Side-chain substitutions in a nanobody designed against a ShKT domain-containing protein

The target was a bacterial ShKT domain-containing protein.

Target sequence: MEYYVNAQRQPNGDHEVHEERCTYMPGAANRRYLGSFSNCYAAVAAAKQIYPAANGCLHCCPACHTG

Starting nanobody, numbered sequentially along the chain: EVQLLESGGGLVQPGGSLRLSCAASGFTGDNDLMSWVRQAPGKGPEWVSGIMENSGDTYYARSVKGRFTISRDNSKNTLYLQMNSLRAEDTAVYYCARVALLRRGGSMYVLGIYRGQGTLVTVSS

This is the structural model for those sequences.
């Protein structure tokens, strides 16, 4: 599964991590490609290396959403 | 004390190869994501590749897939990045990085986020 992280901070301060087909995906100018991961745990861990406040999207990554 | 120490960077021509090493010490978990993160001059950090400690599953950014290989030596607590077919756009400081995770009761907790001082890779004619 391909994952992206929102380069823009949400109002709560988080940078959300999304699967490729998430309906809440930010526009291309505001997202950063992370990579292909077998689960959202690895994807969020990778995203936290760029944005420590990275968090799973409640809609496409509910198992990895904290919050 | 947790430590990450990168080595193996240098100057290389396009099409060339380098192997980066990262010596880790002081880590006690078994569920970490070990990664390479790079930062090109004047740009933000880019996650490059990772390997899960417990499963050995490997992951790659699209820009390096097929050219770079992440691996580890369990006996020496060492992480490697073999970089082949290098391009000018691969020029960056490469950081060894680690996210310590705990899964408890179906929830995921981040125990720590760690990054070394980096090793410079320059790809130029």
């Amino acid at each position: 599964m391909e994952y992206y992280v929102n380069a823009q901070r949400q109002p709560n301060g988080d940078h959300e991590v999304h699967e490729e087909r998430c309906t809440y995906m930010p526009g291309a100018a505001n997202r950063r490609y992370l990579g292909s991961f077998s689960n959202c745990y690895a994807a969020v861990a990778a995203a936290k290396q760029i944005y420590p406040a990275a968090n799973g999207c409640l809609h496409c990554c509910p198992a990895c959403h904290t919050g | 004390e947790v430590q990450l120490l990168e080595s193996g960077g240098g100057l290389v021509q396009p099409g060339g190869s380098l192997r980066l090493s990262c010596a880790a010490s002081g880590f006690t978990g078994d569920n970490d994501l070990m990664s390479w993160v790079r930062q090109a001059p004047g740009k933000g950090p880019e996650w490059v590749s990772g390997i899960m400690e417990n499963s050995g599953d490997t992951y790659y950014a699209r820009s390096v897939k097929g050219r770079f290989t992440i691996s580890r030596d369990n006996s020496k607590n060492t992480l490697y990045l073999q970089m082949n077919s290098l391009r000018a756009e691969d020029t960056a400081v490469y950081y060894c990085a680690r996210v310590a995770l705990l899964r408890r009761g179906g929830s995921m907790y981040v125990l720590g986020i760690y990054r070394g001082q980096g090793t410079l890779v320059t790809v130029s004619s």

All structures and binding effects here were predicted, not measured, and may be mistaken.

The first round made the mutation D57E in the binder's CDR2, where Asp57 only grazed target Ser38. The change was predicted to be harmless but no improvement, and the starting design remained the baseline. Glu57 formed a hydrogen bond to Ser38, probably through its longer reach, but such a bond may gain little over those both groups can make with water.

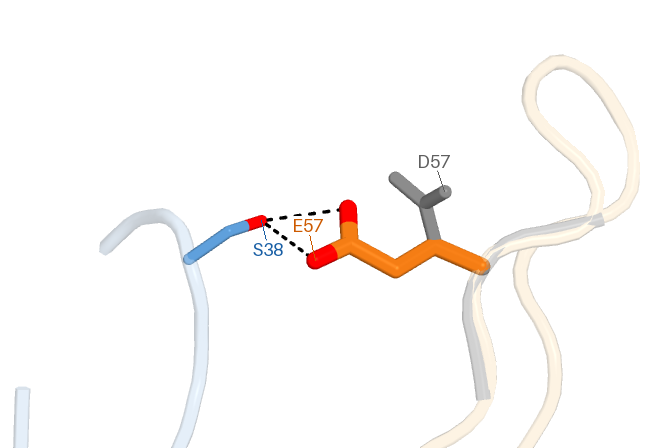
D57E beside target Ser38, with the old side chain in gray, the new one in orange and the target in blue. Here and below, any dashes link polar atoms that lie close in one sampled model; the text follows the consensus of the predictions, so the two can differ.

Round two tested M108W in CDR3, replacing a methionine that rested against target Tyr41 and Val44. It was computed to be unfavorable and was dropped. The variant could not be placed reliably on the target. A rigid indole may have been unable to follow a surface that suited the slender, flexible methionine.

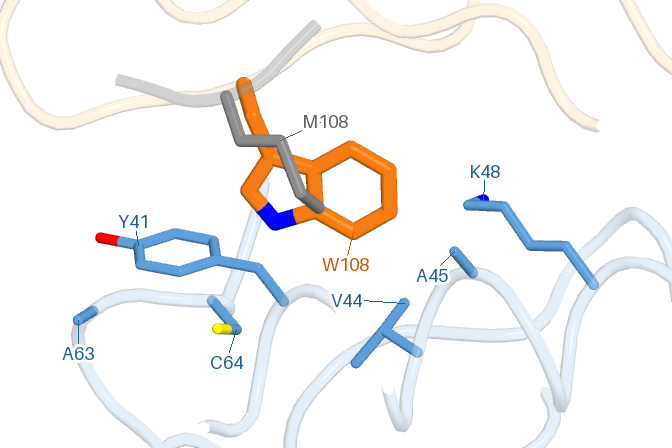
M108W with target Tyr41, Val44, Ala45, Lys48, Ala63 and Cys64.

Farther along CDR3, binder Tyr114 made only marginal contact with target Gln49. Its mutation in round three, Y114R, was predicted to be harmful, and tyrosine stayed. No dependable model of the complex emerged, and so faint an original contact does not explain the result.

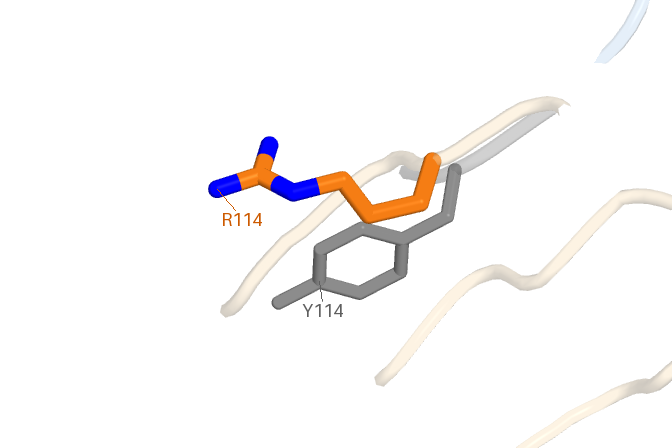
The Y114R site, with no target residue near enough to be drawn.

In round four, R103T shortened a CDR3 side chain that lay against target Tyr41. The mutation was predicted to be damaging and was set aside. The binding geometry was uncertain, but a small, polar threonine plausibly offered the aromatic ring less than arginine's long chain and flat guanidinium group had.

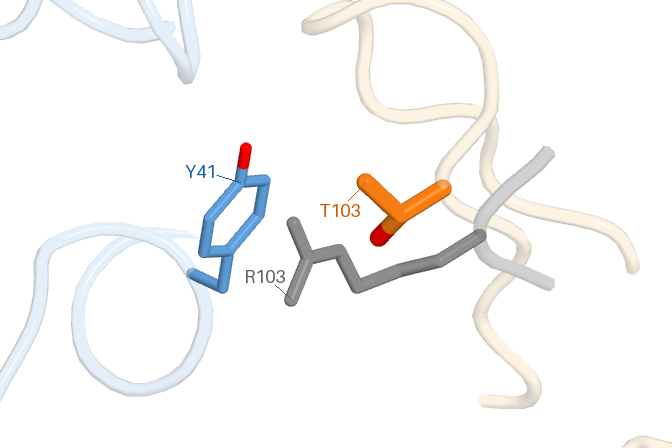
R103T next to target Tyr41.

Binder Val99, in CDR3, sat against the target's helical residues Ala45 and Gln49. Round five introduced V99L, which was computed to be unfavorable, so valine was retained. The leucine variant had no well-defined position on the target. Since both residues are hydrophobic, the difficulty was more likely size or shape.

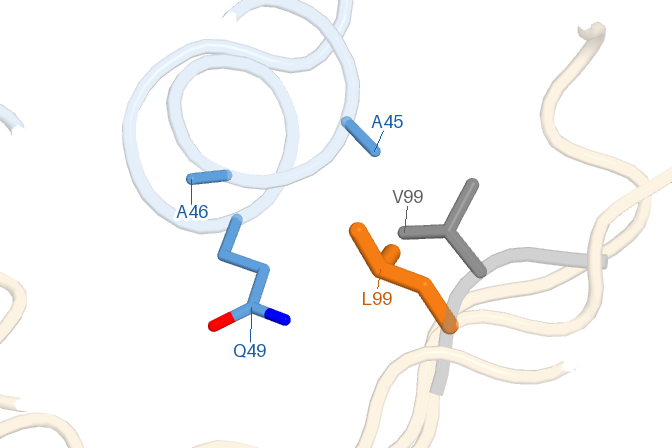
V99L with target Ala45, Ala46 and Gln49.

Round six made I113Y, at a CDR3 residue that touched target Lys48 and the loop residue Pro52. This was predicted to be harmful, and the baseline was unchanged. No trustworthy contacts could be assigned to the tyrosine. A compact aliphatic group may fit between a lysine stem and a proline ring better than a broad phenol does.

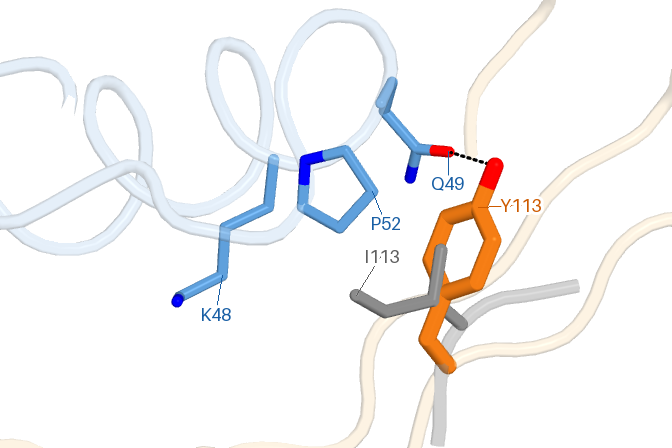
I113Y near target Lys48, Gln49 and Pro52.

At the base of CDR3, binder Ala97 touched target Gln49, and round seven changed it with A97R. The replacement was predicted to be damaging and was not kept. The variant's placement was unresolved; probably a site occupied by a methyl group had little room for a long, charged side chain.

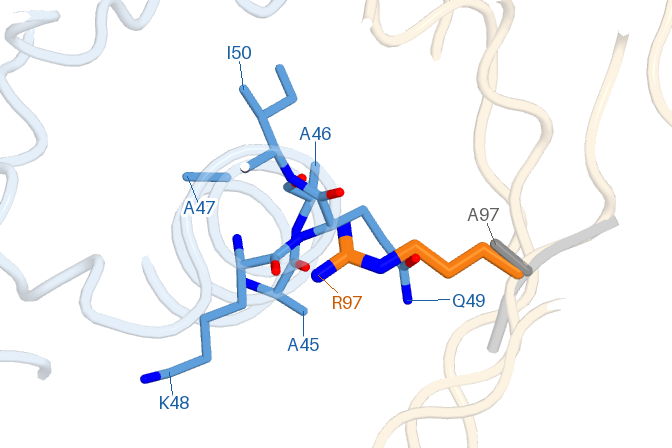
The A97R variant laid onto the baseline's pose, with target residues Ala45 through Ile50.

Round eight applied Y59V in CDR2. Binder Tyr59 had packed against target Phe37 and Ala42 while hydrogen bonding to Ser38. The mutation was computed to be unfavorable, leaving the starting design in place. No convincing complex was obtained, and valine, with neither ring nor hydroxyl, presumably could not span the same patch.

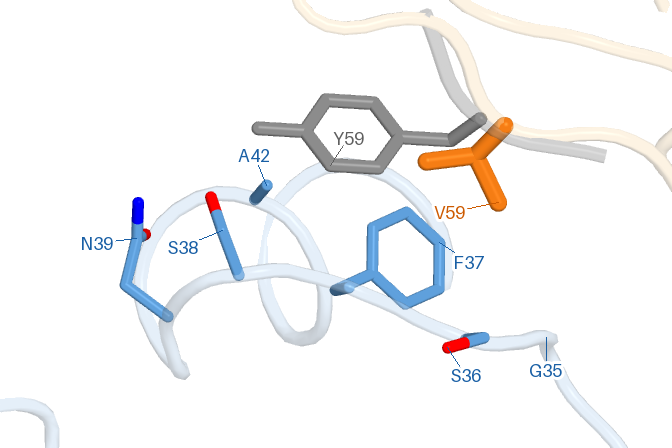
Y59V with target residues Gly35 through Asn39 and Ala42.

In round nine, N31H altered a CDR1 asparagine that had no persistent contact with the target. It was predicted to be highly advantageous, and the variant became the baseline. His31 packed against target Tyr41, and binder Met52 and Leu101 also came into contact with that residue, while binder Met108 lost touch with target Val44. The imidazole probably reached a surface that asparagine could not, helping all the CDR loops close around the tyrosine.

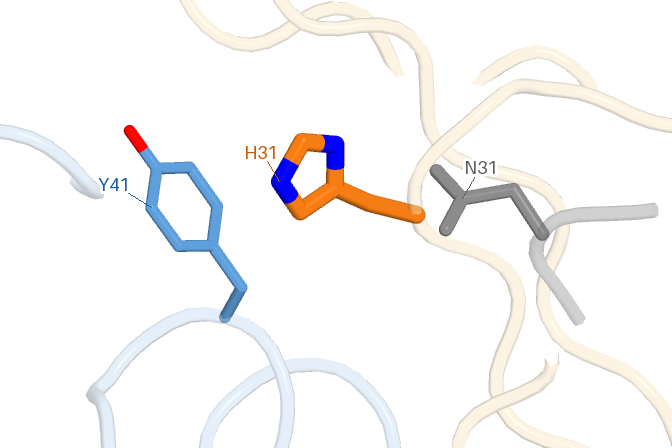
N31H beside target Tyr41.

With His31 in place, binder Arg103 both lay against target Tyr41 and hydrogen bonded to it. Round ten tested R103V, which was computed to be favorable and was carried forward with N31H. Val103 kept the packing but gave up the hydrogen bond, suggesting that a compact nonpolar contact mattered more here. Threonine has nearly the same shape, so its earlier result may have reflected its hydroxyl, although it was also tested without His31.

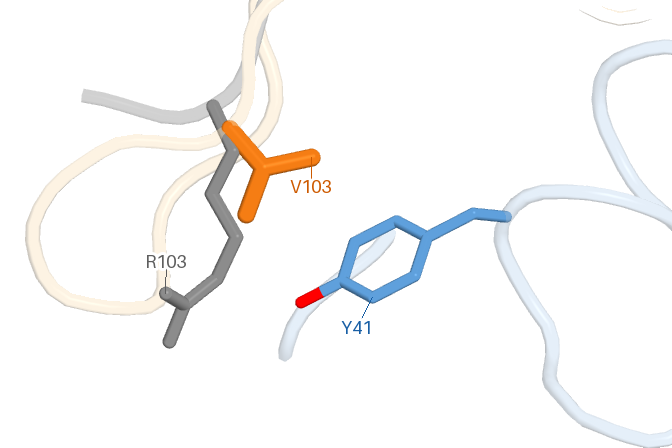
R103V alongside target Tyr41.

Round eleven made L33P in CDR1, where leucine covered target Ala45 and Ala46. The mutation was predicted to be severely damaging and was discarded. The variant had no reliable bound arrangement. Alanines leave a shallow nonpolar patch on a helix, and proline probably fell short of it; its ring and missing amide hydrogen may also have distorted the binder's backbone.

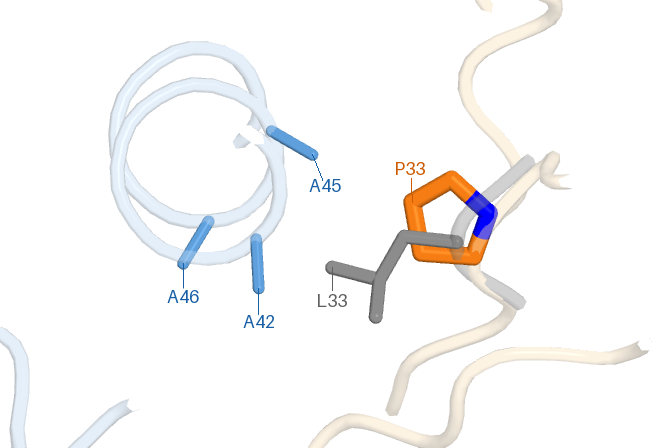
L33P with target Ala42, Ala45 and Ala46.

In this baseline, binder Tyr59 lay across target Phe37, Ser38 and Ala42 and still hydrogen bonded to Ser38. Y59K, in round twelve, was computed to be strongly unfavorable, so tyrosine remained. The new contacts could not be established. Lysine is long enough and can donate hydrogen bonds, but it lacks a flat face, and its charge was probably costly beside phenylalanine and alanine.

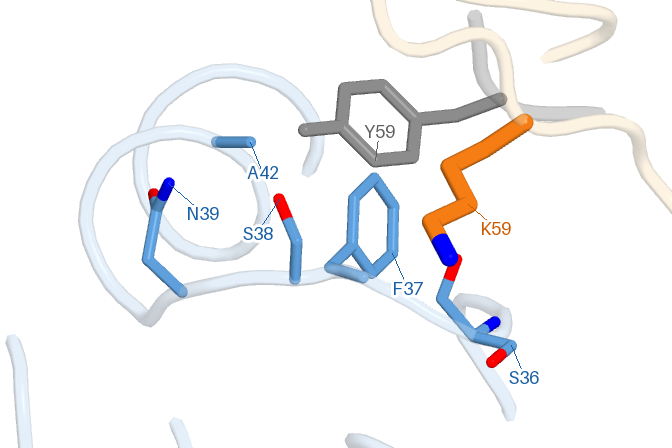
The Y59K variant laid onto the baseline's pose, with target residues Ser36 through Asn39 and Ala42.

Round thirteen introduced R98N in CDR3, where arginine engaged target Gln49 through a backbone hydrogen bond. Predicted to be helpful, the mutation joined N31H and R103V in the baseline. Asn98 made the same backbone bond, so the contacts do not account for the gain. An effect on the loop's conformation or charge was possible.

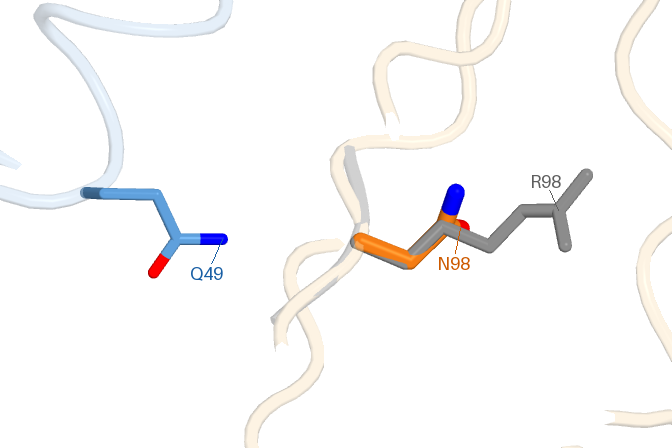
R98N beside target Gln49.

Binder Val110, in CDR3, leaned against target Lys48, and round fourteen tested V110D. It was predicted to be very harmful and was not adopted. Asp110 stayed in contact with Lys48 and even formed a salt bridge with it, while binder Tyr59 lost its packing against target Ser38. The ion pair probably failed to repay the cost of partly dehydrating a carboxylate and giving up valine's nonpolar surface. Much of a lysine side chain is hydrocarbon, and this one seemed better served by a hydrophobic partner.

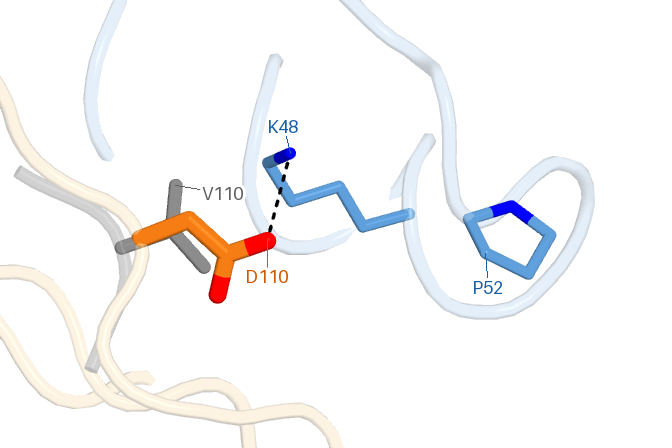
V110D with target Lys48 and Pro52.

Round fifteen made V99I, at a binder valine that by then touched target Ala45, Lys48 and Gln49. The mutation was computed to be highly unfavorable, and the baseline held. Ile99 kept the same partners, but distant contacts shifted. Binder Pro45 and Met108 gained packing against target Ile50 and Val44, respectively, whereas binder His31 and Met52 left target Tyr41 and binder Tyr59 no longer packed against target Ser38. The extra carbon may have acted as a wedge that tilted the nanobody. Together with the leucine result, this suggested a site with little room beyond valine.

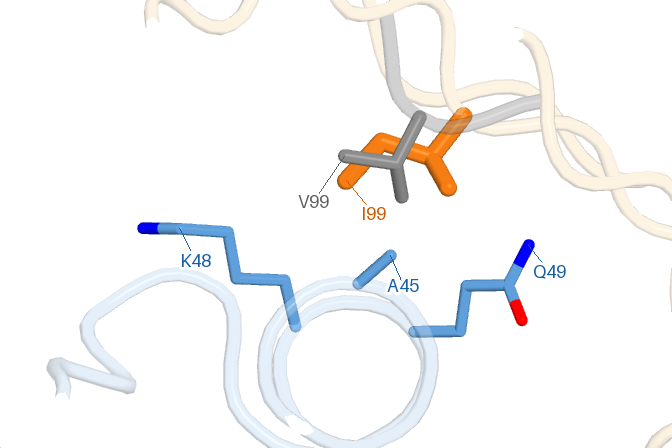
V99I with target Ala45, Lys48 and Gln49.

In round sixteen, V103F enlarged the binder valine that rested on target Tyr41. This was predicted to be severely damaging, and Val103 was kept. Phe103 still touched Tyr41, but binder His31 and Met52 no longer did. The bulky, rigid ring likely disrupted the cluster around the tyrosine, which both a small valine and a flexible arginine had left intact.

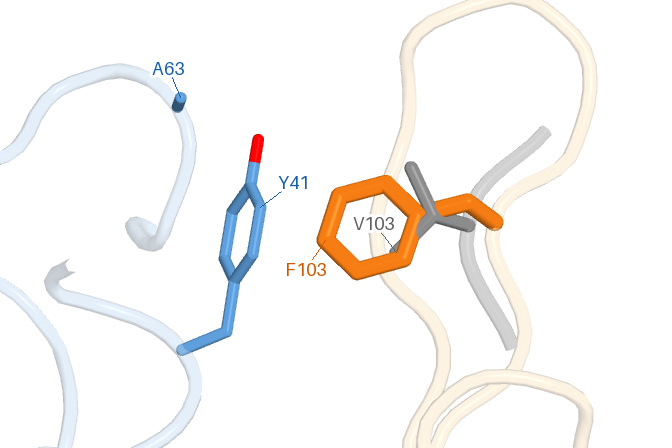
V103F near target Tyr41 and Ala63.

Round seventeen tested Y59L, removing the binder ring that covered target Phe37, Ser38 and Ala42 from a residue also hydrogen bonded to Ser38. The change was predicted to be very harmful and was rejected. The variant could not be positioned with any certainty. Leucine is large and nonpolar, so hydrophobicity alone apparently did not replace tyrosine's flat shape and hydrogen bonding.

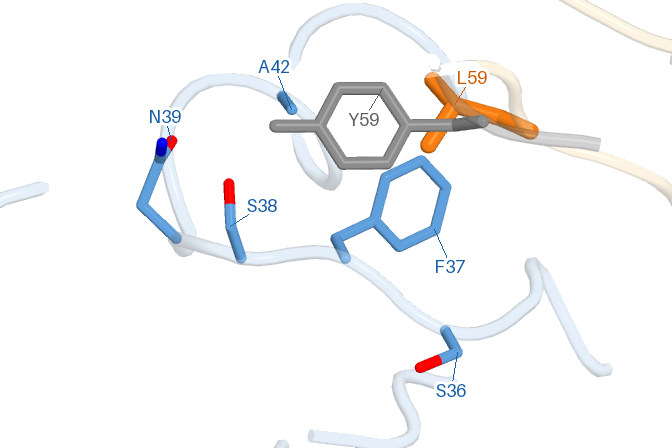
Y59L with target residues Ser36 through Asn39 and Ala42.

Round eighteen repeated Y59V, now on the baseline carrying N31H, R98N and R103V, where the tyrosine had those same contacts with target Phe37, Ser38 and Ala42. It was computed to be strongly unfavorable and was not retained. Again no credible complex emerged, suggesting that the gains elsewhere could not make up for losing this side chain.

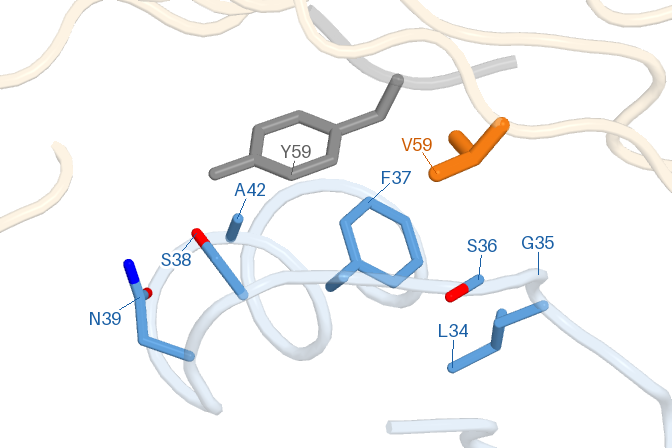
Y59V with target residues Leu34 through Asn39 and Ala42.

The best design in the series carried N31H, R98N and R103V, and its predicted binding ranked far above that of the starting nanobody.

Its sequence was: EVQLLESGGGLVQPGGSLRLSCAASGFTGDHDLMSWVRQAPGKGPEWVSGIMENSGDTYYARSVKGRFTISRDNSKNTLYLQMNSLRAEDTAVYYCANVALLVRGGSMYVLGIYRGQGTLVTVSS

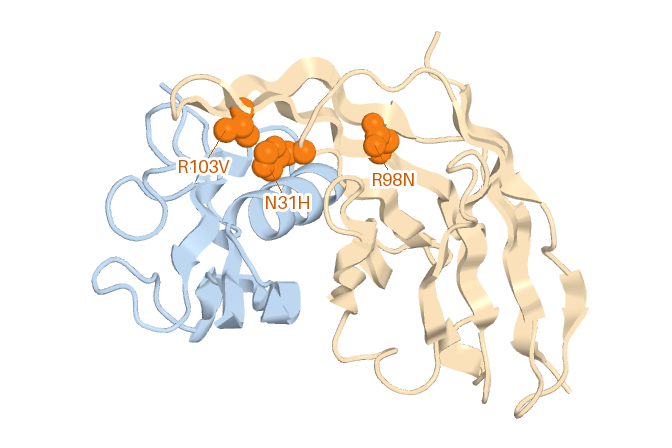
The whole final complex, with the target in pale blue, the binder in pale orange and the side chains that differ from the start as orange spheres.

In this confidently modelled complex, target Tyr41 was surrounded by binder His31, Met52, Leu101, Val103 and Met108. The predictions favored histidine over asparagine at binder position 31, a compact nonpolar residue at 103 and flexible methionine over tryptophan at 108. For the patch formed by target Phe37, Ser38 and Ala42, they favored tyrosine at binder position 59 over every replacement tried, although the contributions of its ring and hydroxyl were never separated.

Along the target's helical face, the predictions favored closely sized aliphatic side chains: binder Leu33 over target Ala45 and Ala46, binder Ala97 and Val99 against target Gln49, and binder Val110 and Ile113 against target Lys48. Target Gln49 also hydrogen bonded with binder Tyr114, Arg115 and Asn98, the last preferred to arginine for reasons that remained unclear. Framework Trp47 of the binder covered target Phe37, Ala46 and Ile50, but was never varied.

The changes to avoid, by these predictions, were added bulk at binder positions 97, 99, 108 and 113, phenylalanine or threonine at 103, proline at 33, arginine at 114, aspartate at 110 and loss of Tyr59. An added hydrogen bond or salt bridge did not in itself improve predicted binding. What the predictions favored was a snug, largely nonpolar fit along the helix that kept target Tyr41 enclosed.